The target is a bacterial Ig-like domain-containing protein from Myroides.

Target sequence: MKKYILVSALAFGGVLLTSCQSKESKAEQVEEKVETSNSEMTSKELADQVEFKAVKEVYAEAPDMLKVKMKNNSTYTLNMGTDYSIAVLKNEEWTDFDMTGTAFTLMLQIVPVDEEVSFEMSLFKDIFTYDKGTYRFTKTINGGEHSFQKSVEFTIE

Starting minibinder: QKPLIQVSLDEFVEITEELFKENGYDNDEAAEEFRRIKEKAGDKGDRSAVFSELFRVLEKYPEALKKFQAALNKIRR

Modelled complex:
């Protein structure tokens, strides 16, 4: 009877529990975690070894370029494309910009182990209008088999 | 603080393939995988995602990766 109930619960995906989808999400996360366990580190642990900060976080007017620093405290050479996403905070929710029409040069960027590098990211002010508010720039960064995102935030007051 | 190291896709591919040849890796399975991924980059599609795939192949060859970084540091000064 116990084994039959367990089989039924697995087969139905837990009608008794609305958290059935949570279980499936949990199983997907477990599978992803198992996949990364063949490396010595998780993507989250690697992400925590990378610092990504805006040089200045508060502006009276939108700058043309956001100046940032990235520090690689990991054991991997970091690599990334030039592309990034932009979002604005509206009603306590991040709204992504439509990056259609922006152009990124097709270049590989790297950050060697133990280096801190500086660079700039365009606000694309020829395409986007920046009112007062809070903005987020997000890069996808790779190291070894891991991929993760890091963000910087700034405000226009 | 140092400027960010950047290379074009064409430069990355050219340098890496030369390093594979110099180190005797040009017939390895990973070098063949590098060529296949490079050919995908020639198609219309997500060319920026190709960088991470190509770099992951290079990472399988630590001596080539070391020489790659040394070559790029000379450009940066």

All structures and effects on binding described here came from computational prediction, not from laboratory measurement.

## Design 1: Q69→R

The Q69→R variant was predicted to be a worse binder than the template, meaning the best design so far, here the starting sequence. In the binder's helix 4, Q69 had hydrogen-bonded to target T77 and packed against it. Arginine kept the bond but lost the packing, suggesting that the shorter glutamine fitted better.

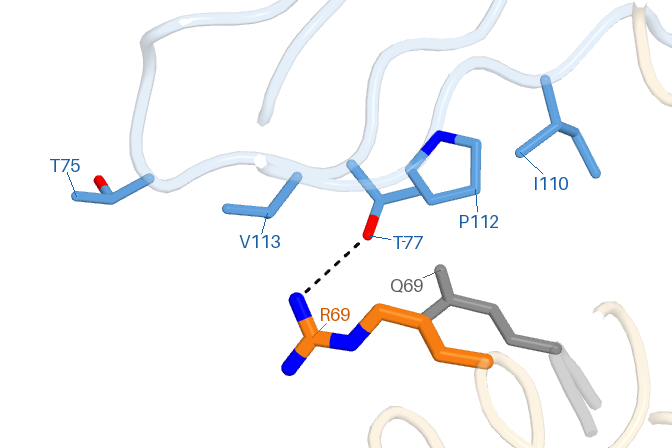
Q69→R near target T77, I110 and P112, with the old side chain gray, the new one orange and target residues blue. In every panel, a dashed line is a polar contact in that particular model; the text goes by what most predictions agree on, which may be fewer bonds.

## Design 2: L4→P, F51→Y, F55→Y, Q69→N

These swaps greatly weakened predicted affinity, and the pose shifted. Proline, having no amide hydrogen to donate, lost the backbone bond from binder position 4 to target S118. In helix 3, Y51 gained hydrogen bonds to the target backbone, but Y55 retained only N79 from a contact patch that had included T77, L108 and I110. Binder N69 made no lasting contact. Any of these changes could have contributed.

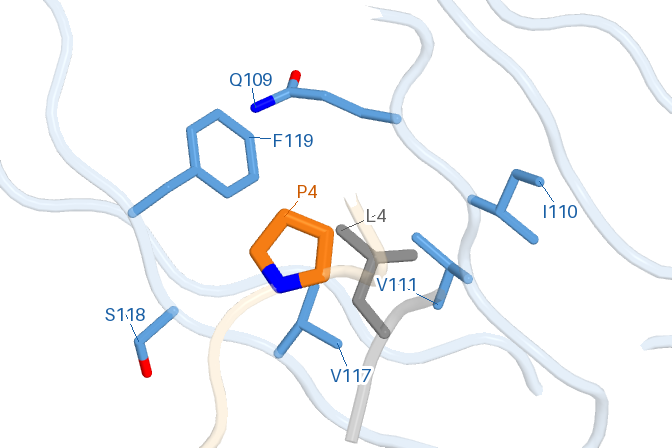
L4→P near target Q109, V117, S118 and F119, with the old binder overlaid on the new pose.

## Design 3: V7→L, F12→L, S48→Y, F68→M

Relative to the template, this set made the modelled interaction weaker. Binder V7, F12 and F68 had all rested against target L108, and their replacements largely gave up that packing. Binder Y48 reached target G81 and L106 and bonded to the T105 backbone. Those gains apparently could not offset the thinner hydrophobic cover around L108.

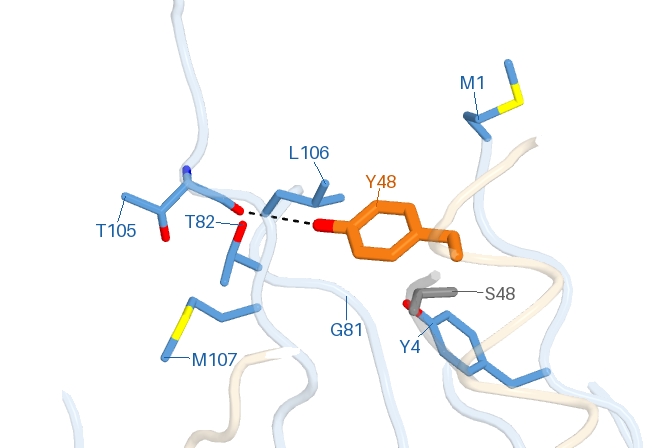
S48→Y near target G81, T105 and L106.

## Design 4: L72→Q

With L72→Q in the binder, predicted affinity fell sharply. The helix 4 leucine had only grazed target I110. Glutamine contacted target M107 and L108 and bonded to the L108 backbone, but in a different pose. The leucine may have supported the original arrangement, which a polar side chain could not maintain.

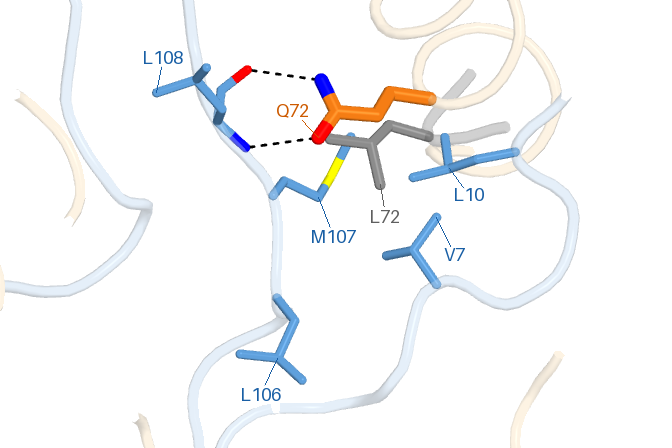
L72→Q near target L106, M107 and L108, with the old binder overlaid on the new pose.

## Design 5: F51→H

The F51→H variant was expected to bind about as well as the template, which was kept. Binder F51 had lain against target L106, M107 and L108. In a shifted pose, histidine kept L108, reached M80 and G81, and bonded to the G81 backbone. The new polar contact plausibly compensated for lost hydrophobic packing.

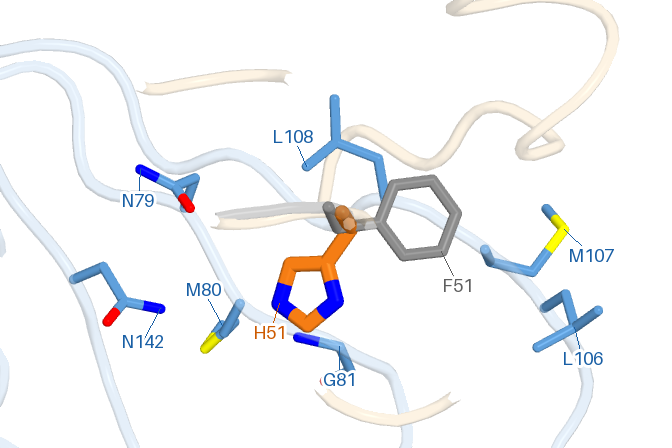
F51→H near target M80, G81 and L108.

## Design 6: K2→L, L9→K, F55→I, R56→T

This combination weakened computed affinity and shifted the pose. Binder L2 lost the salt bridge to target E115 but added a backbone bond to E116. At the start of helix 1, K9 gave up leucine's packing and backbone bond with target L106. Binder I55 no longer reached target L108 or I110, and T56 lost E145. Reduced hydrophobic contact was a plausible cause, though no swap was isolated.

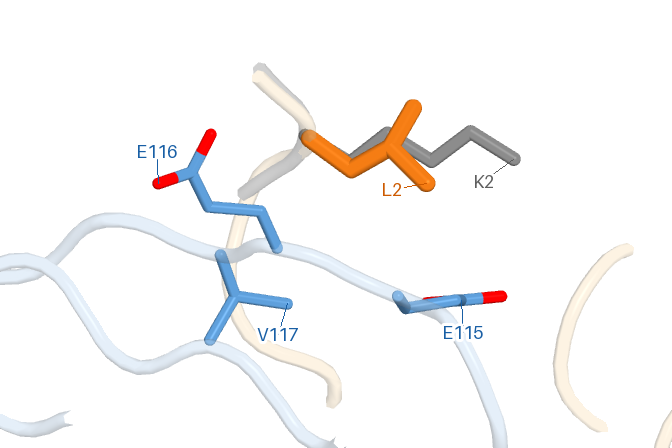
K2→L beside target E115, E116 and V117.

## Design 7: L72→F

Compared with the template, L72→F made the predicted interaction weaker. Where leucine had brushed target I110, phenylalanine made no persistent contact, although binder F68 now reached I110. The contacts explained little. Together with design 4, the result suggested that position 72 suited a medium-sized aliphatic side chain.

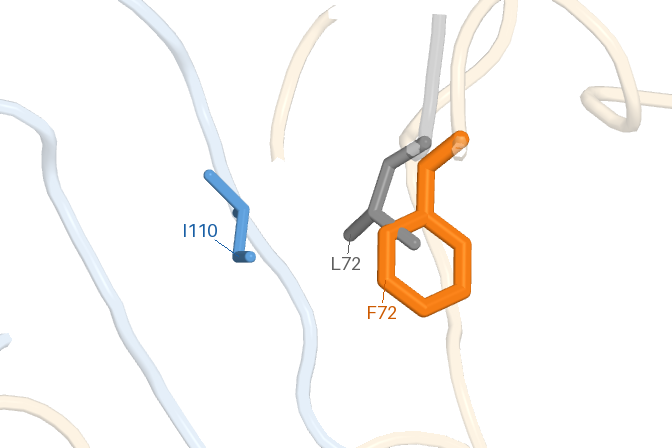
L72→F near target I110.

## Design 8: K2→S, L4→F, S8→F, R47→F

When these swaps went into the binder, predicted affinity dropped steeply. Binder K2 had paired with target E115, L4 had packed against Q109 and F119, and S8 and R47 had lain near L106. The variant could not be placed reliably on the target, so its contacts and the cause remained unknown.

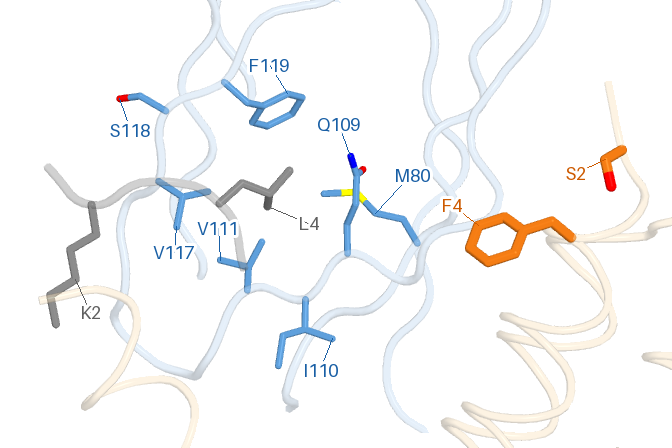
L4→F and K2→S near target Q109, V117, S118 and F119, with the variant overlaid on the earlier pose.

## Design 9: I5→L

The I5→L variant was predicted to be a better binder and became the template. In the binder's strand, leucine preserved isoleucine's backbone bond to target I110 and its packing against I110 and P112. The gains appeared in helix 4, where binder F68 reached target I110 and Q69 reached P112. Moving the side chain's branch point away from the backbone may have let these neighbours settle closer.

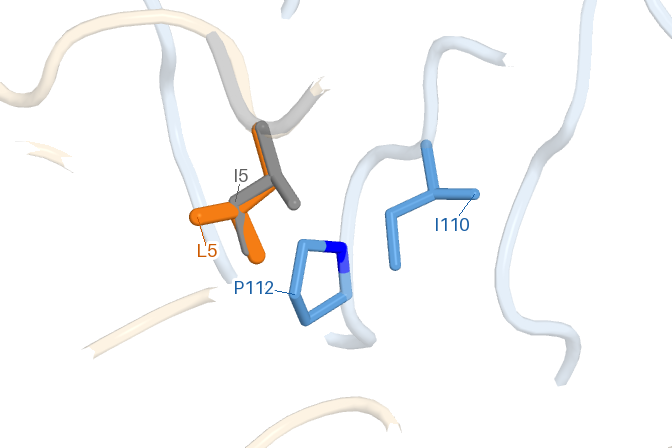
I5→L against target I110 and P112.

## Design 10: Q1→Y, P3→S, S8→Y, F55→S

These swaps greatly weakened expected affinity, and no trustworthy pose emerged. Binder Q1 had touched target K69, while P3 and S8 had made only glancing contact. Binder F55 had spanned target T77, N79, L108 and I110. Serine is too small to cover that surface, making it a reasonable but unproven suspect.

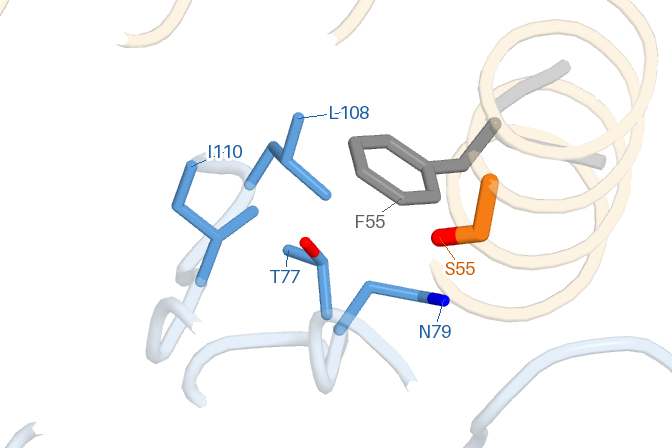
F55→S near target T77, N79, L108 and I110, with the variant overlaid on the earlier pose.

## Design 11: Q1→G, S8→P, K40→E, K44→A

Relative to the template, this set made the predicted interaction neither stronger nor weaker, and it was not carried forward. Binder G1 lost most of its contact with target K69, while P8 packed against M107 and K2 gained a backbone bond to E116. Binder positions 40 and 44 stayed clear of the target. Small gains and losses may have cancelled.

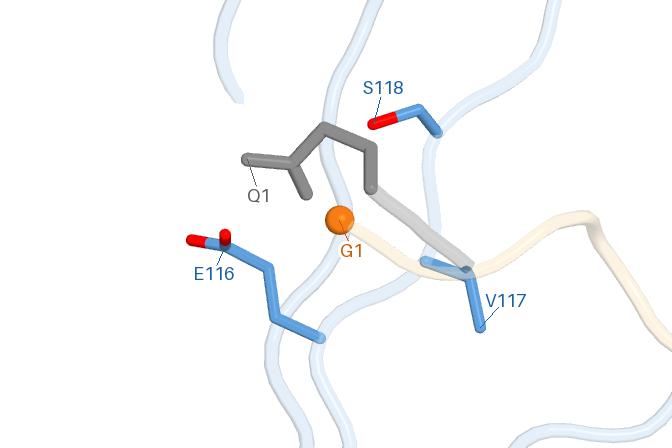
Q1→G near target E116, V117 and S118, with the old binder overlaid on the new pose.

## Design 12: V7→L

With V7→L alone, modelled affinity fell sharply. This strand position kept its backbone bond to target L108 but lost its side-chain packing there. Binder F68 also lost L108, and Q69 lost target P112. The larger side chain probably disturbed the fit of the binder's strand and helix 4 against the target.

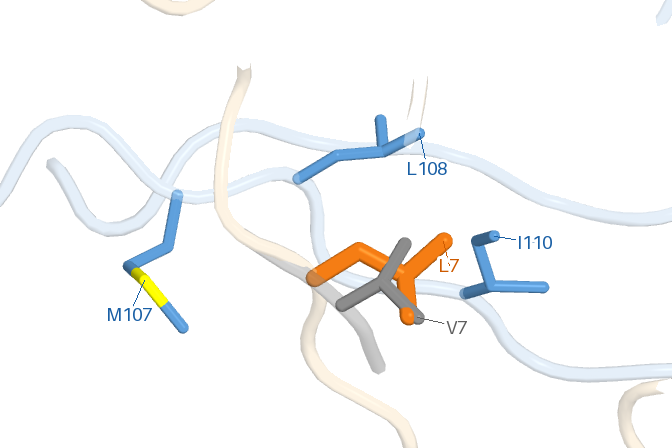
V7→L near target M107, L108 and I110, with the old binder overlaid on the new pose.

## Design 13: K2→L, F55→M, R56→L, E59→R

This variant was predicted to be a far worse binder than the template. Binder L2 again traded the salt bridge with target E115 for packing and a backbone bond to E116. In helix 3, M55 retained only target L108, L56 lost E145, and R59 lost the hydrogen bond to the G144 backbone. That helix's loosened hold may have explained the decline.

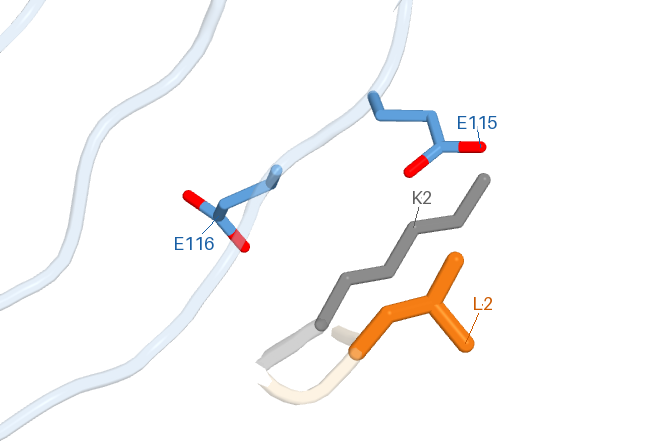
K2→L beside target E115 and E116, with the old binder overlaid on the new pose.

## Design 14: L4→S

L4→S greatly weakened predicted affinity. In the binder's N-terminal loop, leucine had packed against target Q109 and F119 and formed a backbone bond with S118. Serine lost all of this and touched only V117. A sizeable hydrophobic side chain seemed necessary to hold this stretch of backbone in place.

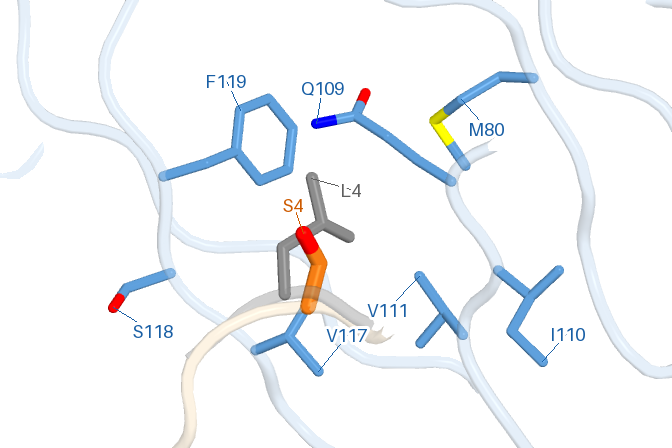
L4→S near target Q109, V117, S118 and F119.

## Design 15: Q1→G, L4→I, F51→M, N73→K

Relative to the template, these swaps made the computed interaction stronger, and all were carried forward. The pose shifted. Binder I4 kept leucine's contacts and added target V117, M51 preserved the packing on L106, M107 and L108, and G1 made only light contact.

In helix 4, N73 had made no stable contact, whereas the positively charged K73 formed a salt bridge with target E115. Binder K2 lost its own bridge to E115 but gained a backbone bond to E116. The added packing and rearranged charge pairing were plausible contributors, though neither was tested separately.

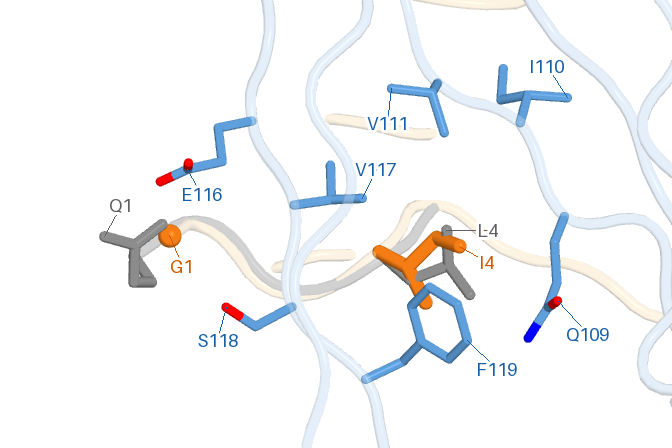
L4→I and Q1→G near target Q109, E116, V117, S118 and F119.

## Design 16: R56→A

When R56→A went into the binder, predicted affinity held roughly steady, and the template stayed. Arginine had lain against target G144 and E145, while alanine made no lasting contact in a shifted pose. That loop contact evidently contributed little.

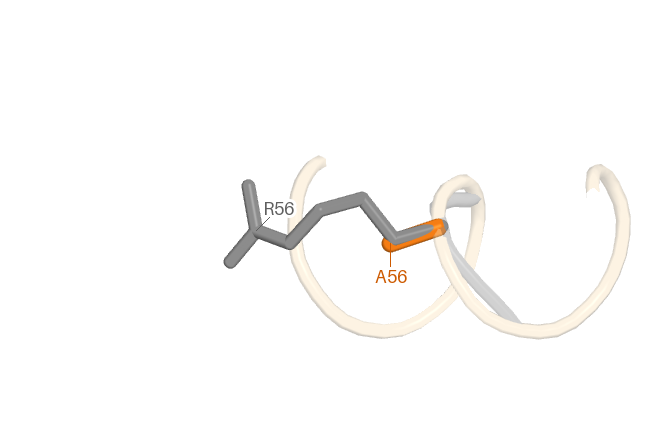
R56→A, with the old binder overlaid on the new pose and no target residue close enough to draw.

## Design 17: V7→I

The V7→I variant was modelled as a far worse binder than the template. Its backbone bond to target L108 survived, but the pose shifted. Despite some new contacts, binder L5 lost target P112, Q6 lost M107, and L9 lost its backbone bond to L106. As with leucine, a single extra carbon appeared to be more than this position could accommodate.

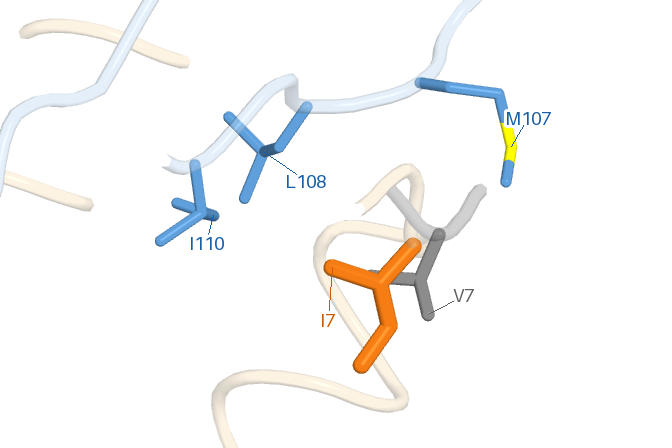
V7→I near target M107, L108 and I110.

## Design 18: K2→R

K2→R left predicted affinity essentially as it was and was not adopted. Arginine kept the backbone bonds to target E116 and S118 and restored a salt bridge to E115, while the pose shifted and binder R56 lost target G144. With binder K73 and R76 already paired to E115 in the template, another positive charge may have added little.

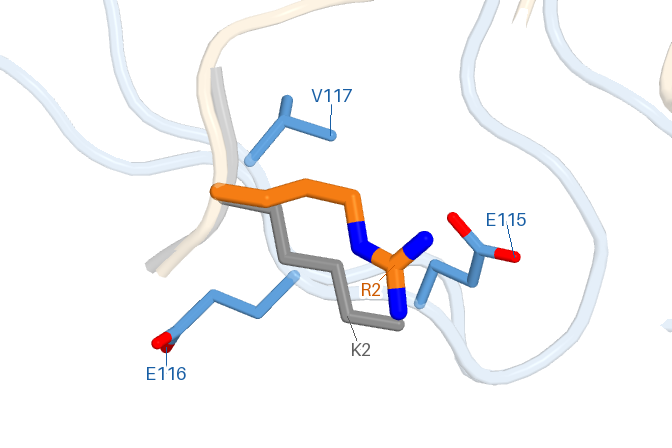
K2→R beside target E115, E116 and V117.

## The resulting binder

Design 15 was the best overall, combining Q1→G, L4→I, I5→L, F51→M and N73→K. It was predicted to bind far better than the starting sequence, with a confidently modelled interface.

Final sequence: GKPILQVSLDEFVEITEELFKENGYDNDEAAEEFRRIKEKAGDKGDRSAVMSELFRVLEKYPEALKKFQAALKKIRR

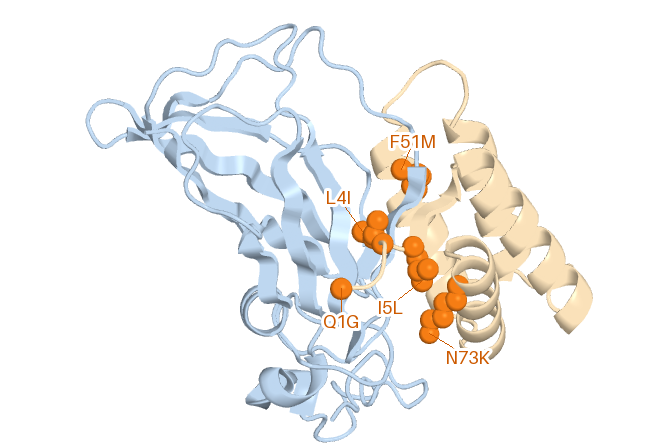
The final complex, with the target pale blue, the binder pale orange and side chains that differ from the start as orange spheres.

## What the target wanted

The predictions favored a binder whose N-terminal segment paired backbone to backbone with target L106, L108, I110, E116 and S118. Along it, they preferred a branched hydrophobic residue at binder position 4 against target Q109, V117 and F119, leucine at 5 against I110 and P112, and valine at 7 beside L108.

The favored designs also covered target L106 through I110 with hydrophobic side chains from binder L9, F12, M51, F55, F68 and L72. Position 51 tolerated some variety. Every design that replaced F55 fared worse, although each carried other swaps too. Around the edge, glutamine at binder position 69 suited target T77, and positive residues at 73 and 76 complemented E115, while R56 appeared dispensable.

The predictions argued against serine at binder position 4, enlarging V7, arginine at 69, and glutamine or phenylalanine at 72.